Side-chain replacements in a minibinder against an Aquimarina DUF4252 protein

The target, a DUF4252 domain-containing protein from Aquimarina: MKNIFTILLFLTTLSFYGQDSNRIGFLNLVGNHIQVPRGCEAQSEYELQACDGTSIKWEYYSDDMLSAVFDQIISAFEESNGAKTEVTFTSFGSPLKGYKFKMGNSYQYFLMGKIKDQPLMINLGTPKDIAGKDDLSGILGLVFDEVS

The starting binder, 93 residues long: MEELKRAILEAIDRGDDDEVFRLVGEALREIERADDPERAADELFTALIERAEEREQRPLSRILAIQYVTAMYRFGTAESALRILEREAAKNA

A model of the two together, with the target as the first chain:
């Protein structure tokens, strides 16, 4: 990938302008309310950009669309950035599986799964190479329970 | 919308990917409020992808194609979005 900010901006574009006149106090992950950390500002109920170096966003899909979109995203990042690493996170008790890509001095994670029967994809960019629960601090610890 | 589209095309021409995605976000907001959001999204992304492919700007063109599919899923139908996804995926087989 020629530019790491291209990845982060991609993650933010489809939701950023859907909410525009009110300060947002919490994120909404399939009805789970996540308080926006102090000093950070959410771009929508589904997107938090540049919060202590971490950007996170989720998109809802049908089962068929999720699988197809996920495959294309992973293919595109593999082509541009090389080897993918399998990861599994747990969010509000639900497993989310996907891949990590090393992006220079940061990491890009694409995770898919289902929370309360809603298929979704989470896009996460962070300087952290998340390997265990001890790496889940700040917004990461508010969204995710475990990682392996 | 025409001013945003022109600005995005110019950013593609410069290879300024960060600016492309910032302005695409603004354009999607305007599309959401348009009379026919599906048609507006279709026209915008078709033009952007064509320009990015013409400039051989990969991975930009691939990422724009994924955004196109997502926008068509959001503003159109799941059937049309899946058809577009299959078409775009075939380009990279």

The site centers on a helical stretch of the target, with Met65, Ala68, Val69, Ile73, Ala76 and Phe77 forming a nonpolar surface beside polar Gln72, Ser75 and Glu79. The target's Glu59 to Ser62 segment and N-terminal region lie alongside. The binder meets this site mainly with helices 4 and 5.

All structures here are computed, and each outcome is inferred from how a model rates the predicted interface, with nothing measured. Each variant is built on and compared with the template, the best design so far.

The first variant has aspartate in place of Pro59, glutamate in place of Arg62 and asparagine in place of Tyr73, all in helix 4. Predicted affinity falls sharply, and no reliable binding pose emerges. In the template, Pro59 rests on target Ser80, Arg62 pairs with target Glu79, and Tyr73 lies against target Tyr61 and Met65. New acids near Glu79 and the loss of a ring could each hurt, but their effects cannot be separated.

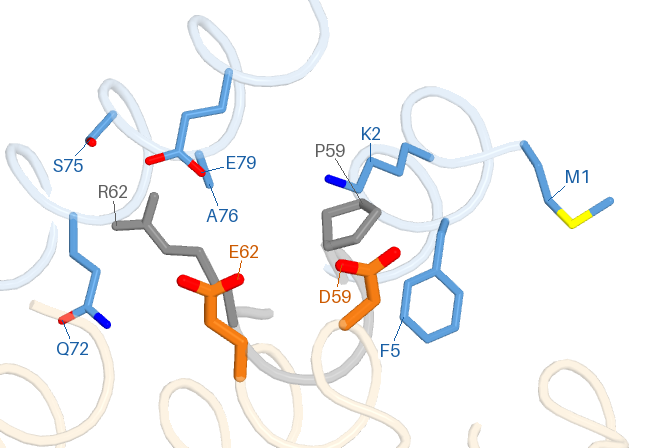
Glutamate replacing Arg62 and aspartate replacing Pro59 near target Ser75 and Glu79, with old side chains gray, new ones orange and target residues blue. Each close-up shows one of several predicted models, with close polar atoms joined by dashes; the text follows the consensus of the predictions, so the two can differ.

Aspartate in place of Arg58, in helix 4, is computed to be strongly unfavorable. The arginine forms a salt bridge with target Glu79, whereas the variant cannot be placed with confidence. Turning an attractive charge pair into a repulsive one is the likely cause.

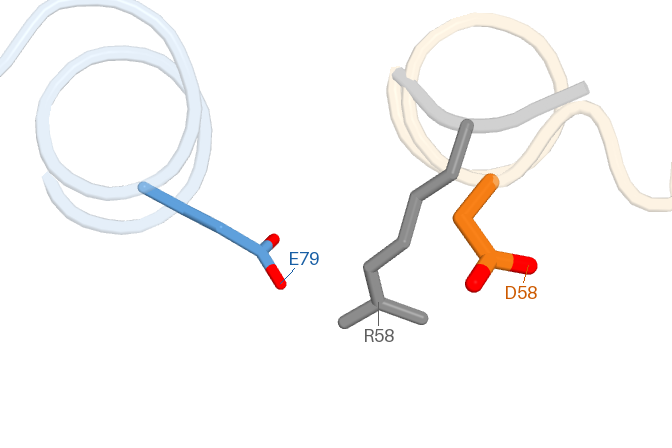
Aspartate replacing Arg58 beside target Glu79, laid onto the template's pose.

With alanine in place of Arg62, predicted affinity falls steeply. Besides pairing with target Glu79, this arginine hydrogen bonds to Gln72 and Ser75 and lies across Ala76. A methyl group can supply none of those polar interactions, which probably explains why the pose becomes uncertain.

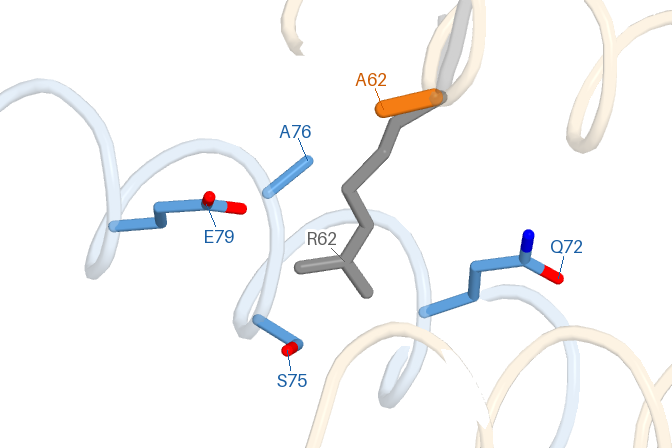
Alanine replacing Arg62, with target Gln72, Ser75, Ala76 and Glu79.

Isoleucine in place of Asn92, at the end of helix 5, is computed to be unfavorable. Either side chain only grazes target Gln72, so the local contacts do not explain the result. Farther away, binder Pro59 loses its contact with target Ser80.

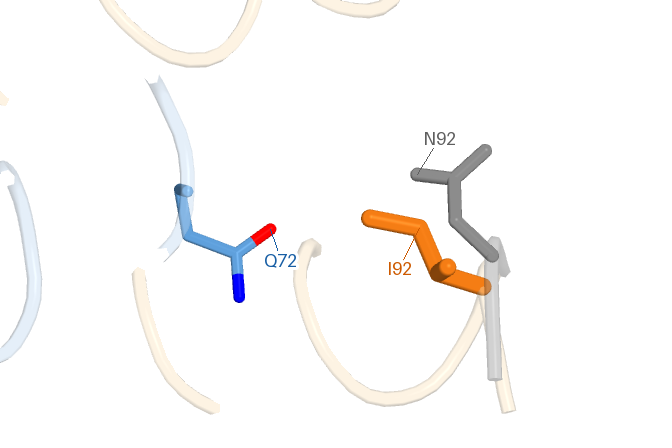
Isoleucine replacing Asn92 near target Gln72.

Putting tyrosine in place of Leu85, in helix 5, makes predicted affinity fall a long way. The leucine sits against target Ala68 and Gln72, and the variant has no dependable pose. The space between the helices may be too tight for a large, rigid ring.

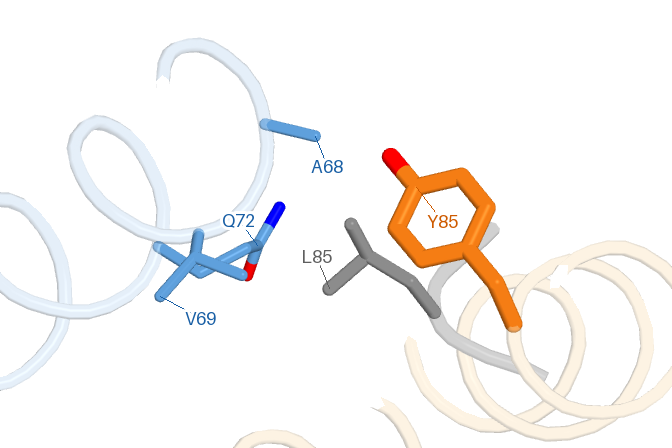
Tyrosine replacing Leu85, with target Ala68, Val69 and Gln72.

With glutamate in place of Ala78, also in helix 5, predicted affinity rises sharply. Alanine hardly reaches target Met65, while glutamate lies against it and hydrogen bonds to target Ser62, and the binder shifts its pose. The added reach and polar contact apparently outweigh the nearby like charge of target Asp64. This variant becomes the template.

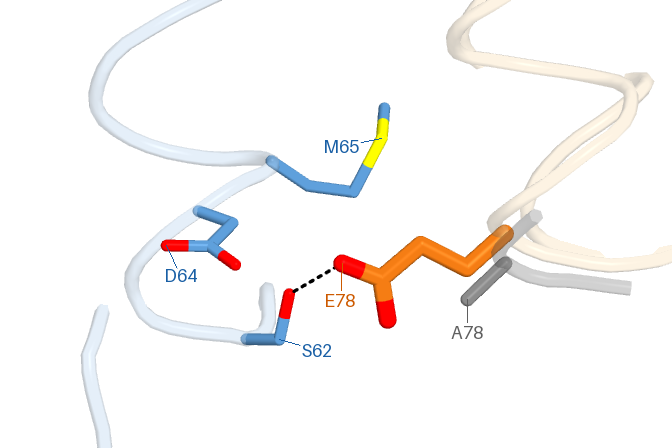
Glutamate replacing Ala78, with target Ser62, Asp64 and Met65.

The next variant combines glutamate in place of Arg22 in helix 2, lysine in place of Ile63 in helix 4 and proline in place of Leu85. It is computed to be strongly unfavorable, with no trustworthy pose. In the template, Arg22 has no consistent contact, Ile63 brushes target Phe77, and Leu85 covers target Ala68, Val69 and Gln72. Proline could distort helix 5 and lysine could bring charge to a nonpolar surface, but neither is tested alone.

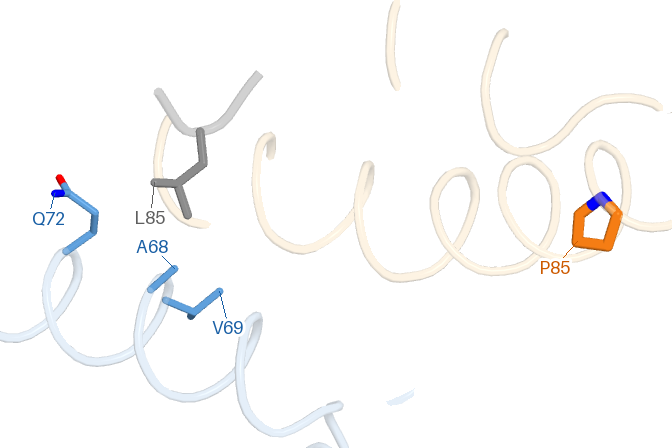
Proline replacing Leu85, laid onto the template's pose, with target Ala68, Val69 and Gln72.

Isoleucine in place of Glu32, in helix 2, together with phenylalanine in place of Pro59 is computed to be favorable. Proline contacts only target Ser80, whereas the ring also reaches Ala76 and Phe77. Position 32 makes no lasting contact before or after, and binder Thr70 stops leaning on target Glu59. Broader nonpolar packing at 59 is a plausible explanation, though the gain belongs to the pair. Both replacements enter the template.

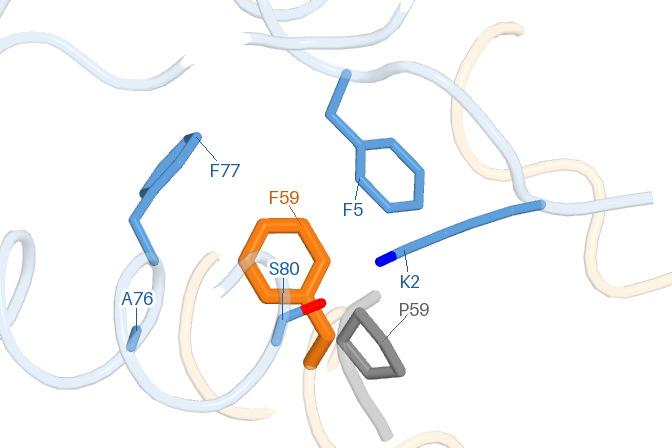
Phenylalanine replacing Pro59, with target Ala76, Phe77 and Ser80.

Predicted affinity falls with lysine in place of Arg62. Lysine keeps the salt bridge to target Glu79 and the contact with Ala76, but loses both the hydrogen bond and the packing with Ser75. Binder Ala89 also leaves target Gln72. Positive charge seems to be only part of the job, with arginine's broad guanidinium group serving Ser75 and Glu79 at once.

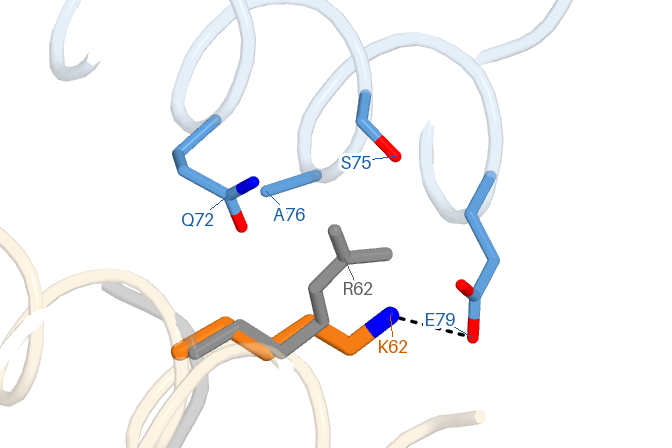
Lysine replacing Arg62, with target Ser75, Ala76 and Glu79.

A variant with lysine in place of Arg58 and tryptophan in place of Arg62 is computed to be highly unfavorable. The lysine finds no stable partner. The tryptophan lies over target Ser75, Ala76 and Glu79 and hydrogen bonds to Gln72, while binder Thr70 regains target Glu59. Both salt bridges to Glu79 are gone, however, and the new contacts appear unable to compensate.

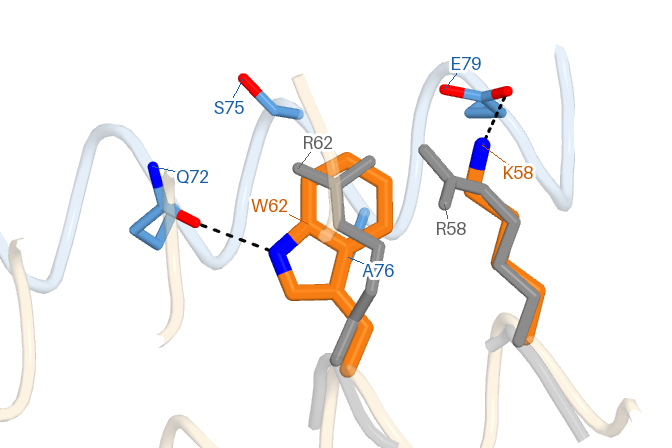
Tryptophan replacing Arg62 and lysine replacing Arg58, with target Gln72, Ser75, Ala76 and Glu79.

Leucine in place of Asp18, in helix 2, and phenylalanine in place of Tyr73 leave predicted affinity about the same. The pose shifts, and leucine reaches target Ile7 where aspartate had no regular contact. Phenylalanine still lies against target Tyr61 and Met65 but lacks the hydroxyl that bonds to the Ser62 backbone. That bond may be dispensable, or the two changes may cancel. Neither is kept.

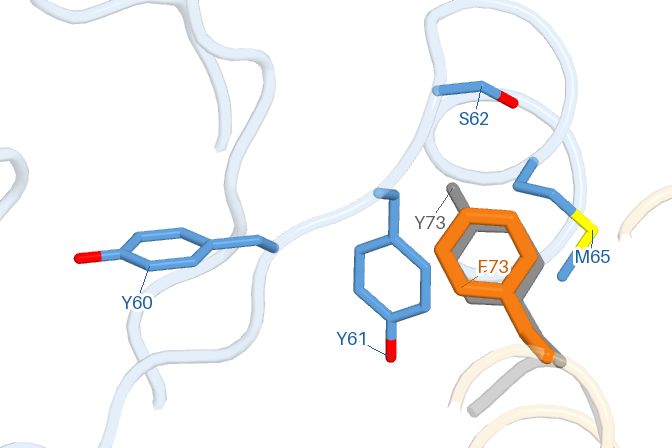
Phenylalanine replacing Tyr73, with target Tyr61, Ser62 and Met65.

With tyrosine in place of Arg58 and valine in place of Phe59, predicted affinity falls heavily. Tyrosine gives up the salt bridge to target Glu79 and holds no other contact. Valine touches target Met1 and Ser80 but misses Ala76 and Phe77. Binder Arg62 and Ala89 also lose their packing against target Ser75 and Gln72, respectively. Lost charge pairing and lost nonpolar contact may both contribute.

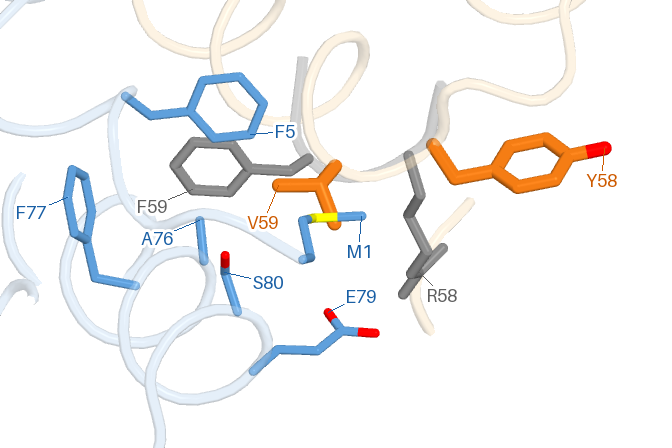
Valine replacing Phe59 and tyrosine replacing Arg58, with target Ala76, Phe77, Glu79 and Ser80.

Tyrosine in place of Asp18 is computed to be roughly neutral, and the template stays. The ring gains contacts with target Lys2, Thr6 and Ile7, which suggests that extra packing against this N-terminal loop is worth little.

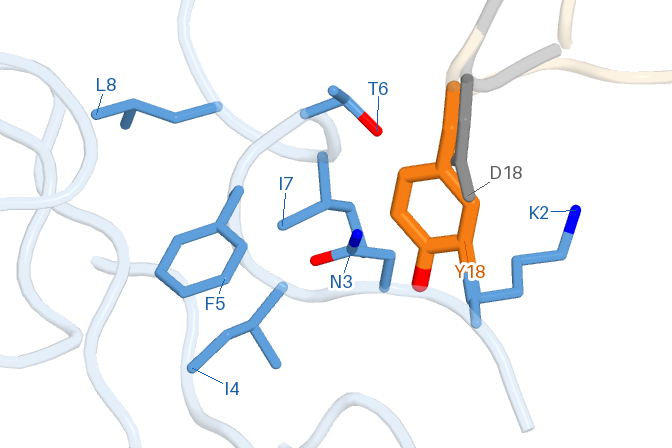
Tyrosine replacing Asp18, with target Lys2, Thr6 and Ile7.

Predicted affinity is essentially unchanged with tyrosine in place of Arg74, in helix 4. Both residues hydrogen bond to the backbone of target Tyr60. Tyrosine trades the salt bridge with target Glu59 for a hydrogen bond and lies against Glu59 and Thr13, while binder Asp17 gains a salt bridge to target Lys2. The exchanges seem to balance, and arginine remains in the template.

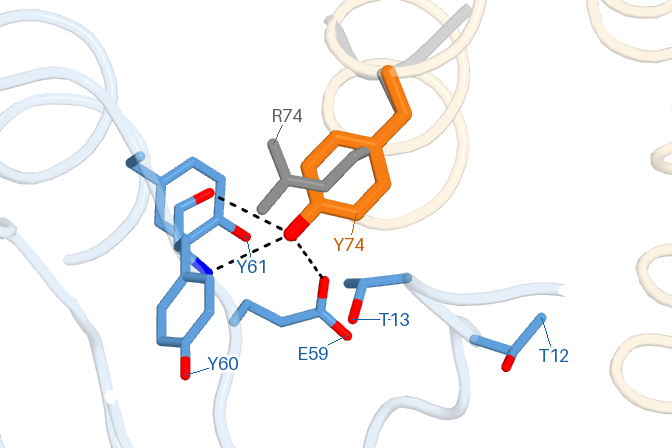
Tyrosine replacing Arg74, with target Thr13, Glu59 and Tyr60.

Another variant has alanine in place of Val69 and aspartate in place of Thr70 in helix 4, plus asparagine in place of Glu88 in helix 5. Predicted affinity rises. Binder position 69 only skims the target either way. Asp70 keeps the hydrogen bond to target Tyr61 and now rests on Leu11, although it is near the like charge of Glu59. Asn88 hydrogen bonds to target Gln72, where glutamate had no fixed partner. As the pose shifts, binder Leu85 gains contact with target Met65 and a backbone hydrogen bond to Gln72, which binder Ala89 no longer touches. Better seating of helix 5 may explain the gain, but no single replacement can be credited. All three are kept.

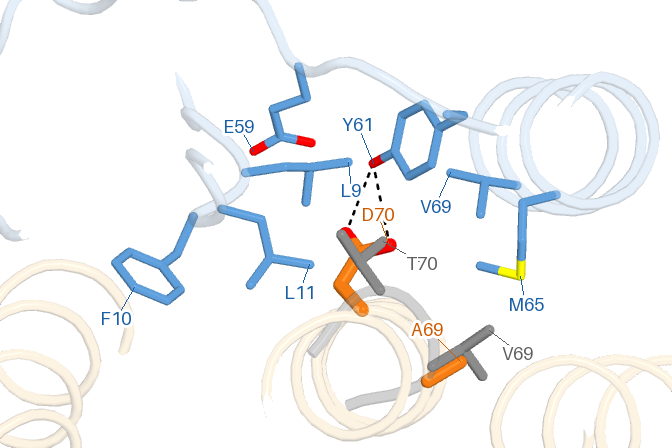
Aspartate replacing Thr70 and alanine replacing binder Val69, with target Leu11, Glu59, Tyr61 and Met65.

The best design overall carries Ile32, Phe59, Ala69, Asp70, Glu78 and Asn88. Its interface is confidently modelled, with Ile32 now reaching target Tyr17, and its predicted affinity is far above that of the start.

Its sequence: MEELKRAILEAIDRGDDDEVFRLVGEALREIIRADDPERAADELFTALIERAEEREQRFLSRILAIQYADAMYRFGTEESALRILERNAAKNA

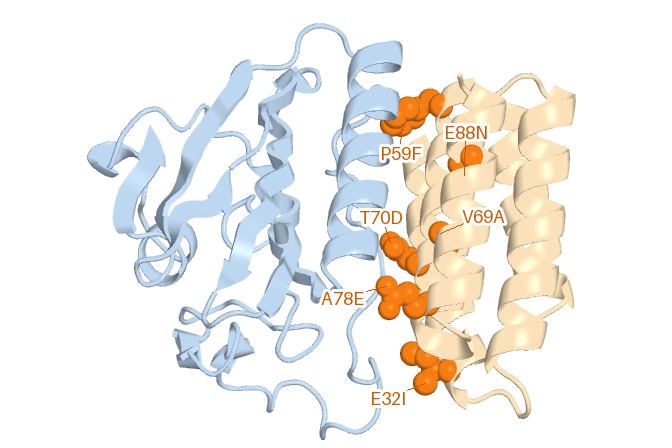
The final complex, with the target pale blue, the binder pale orange and side chains that differ from the start as orange spheres.

The predictions favor arginines at binder positions 58 and 62 facing target Glu79, leucine at 85 against the target helix, and glutamate at 78 reaching target Ser62 and Met65. On evidence from combined replacements, they also favor phenylalanine at 59 over target Ala76 and Phe77, an aromatic ring at 73 against target Tyr61 and Met65, and Ala69, Asp70 and Asn88 as a set. Positions 18 and 74 accept the alternatives tried without predicted gain. The things to avoid are acid facing target Glu79, any tested substitute for Arg62, even lysine, isoleucine at 92, and tyrosine or probably proline at 85.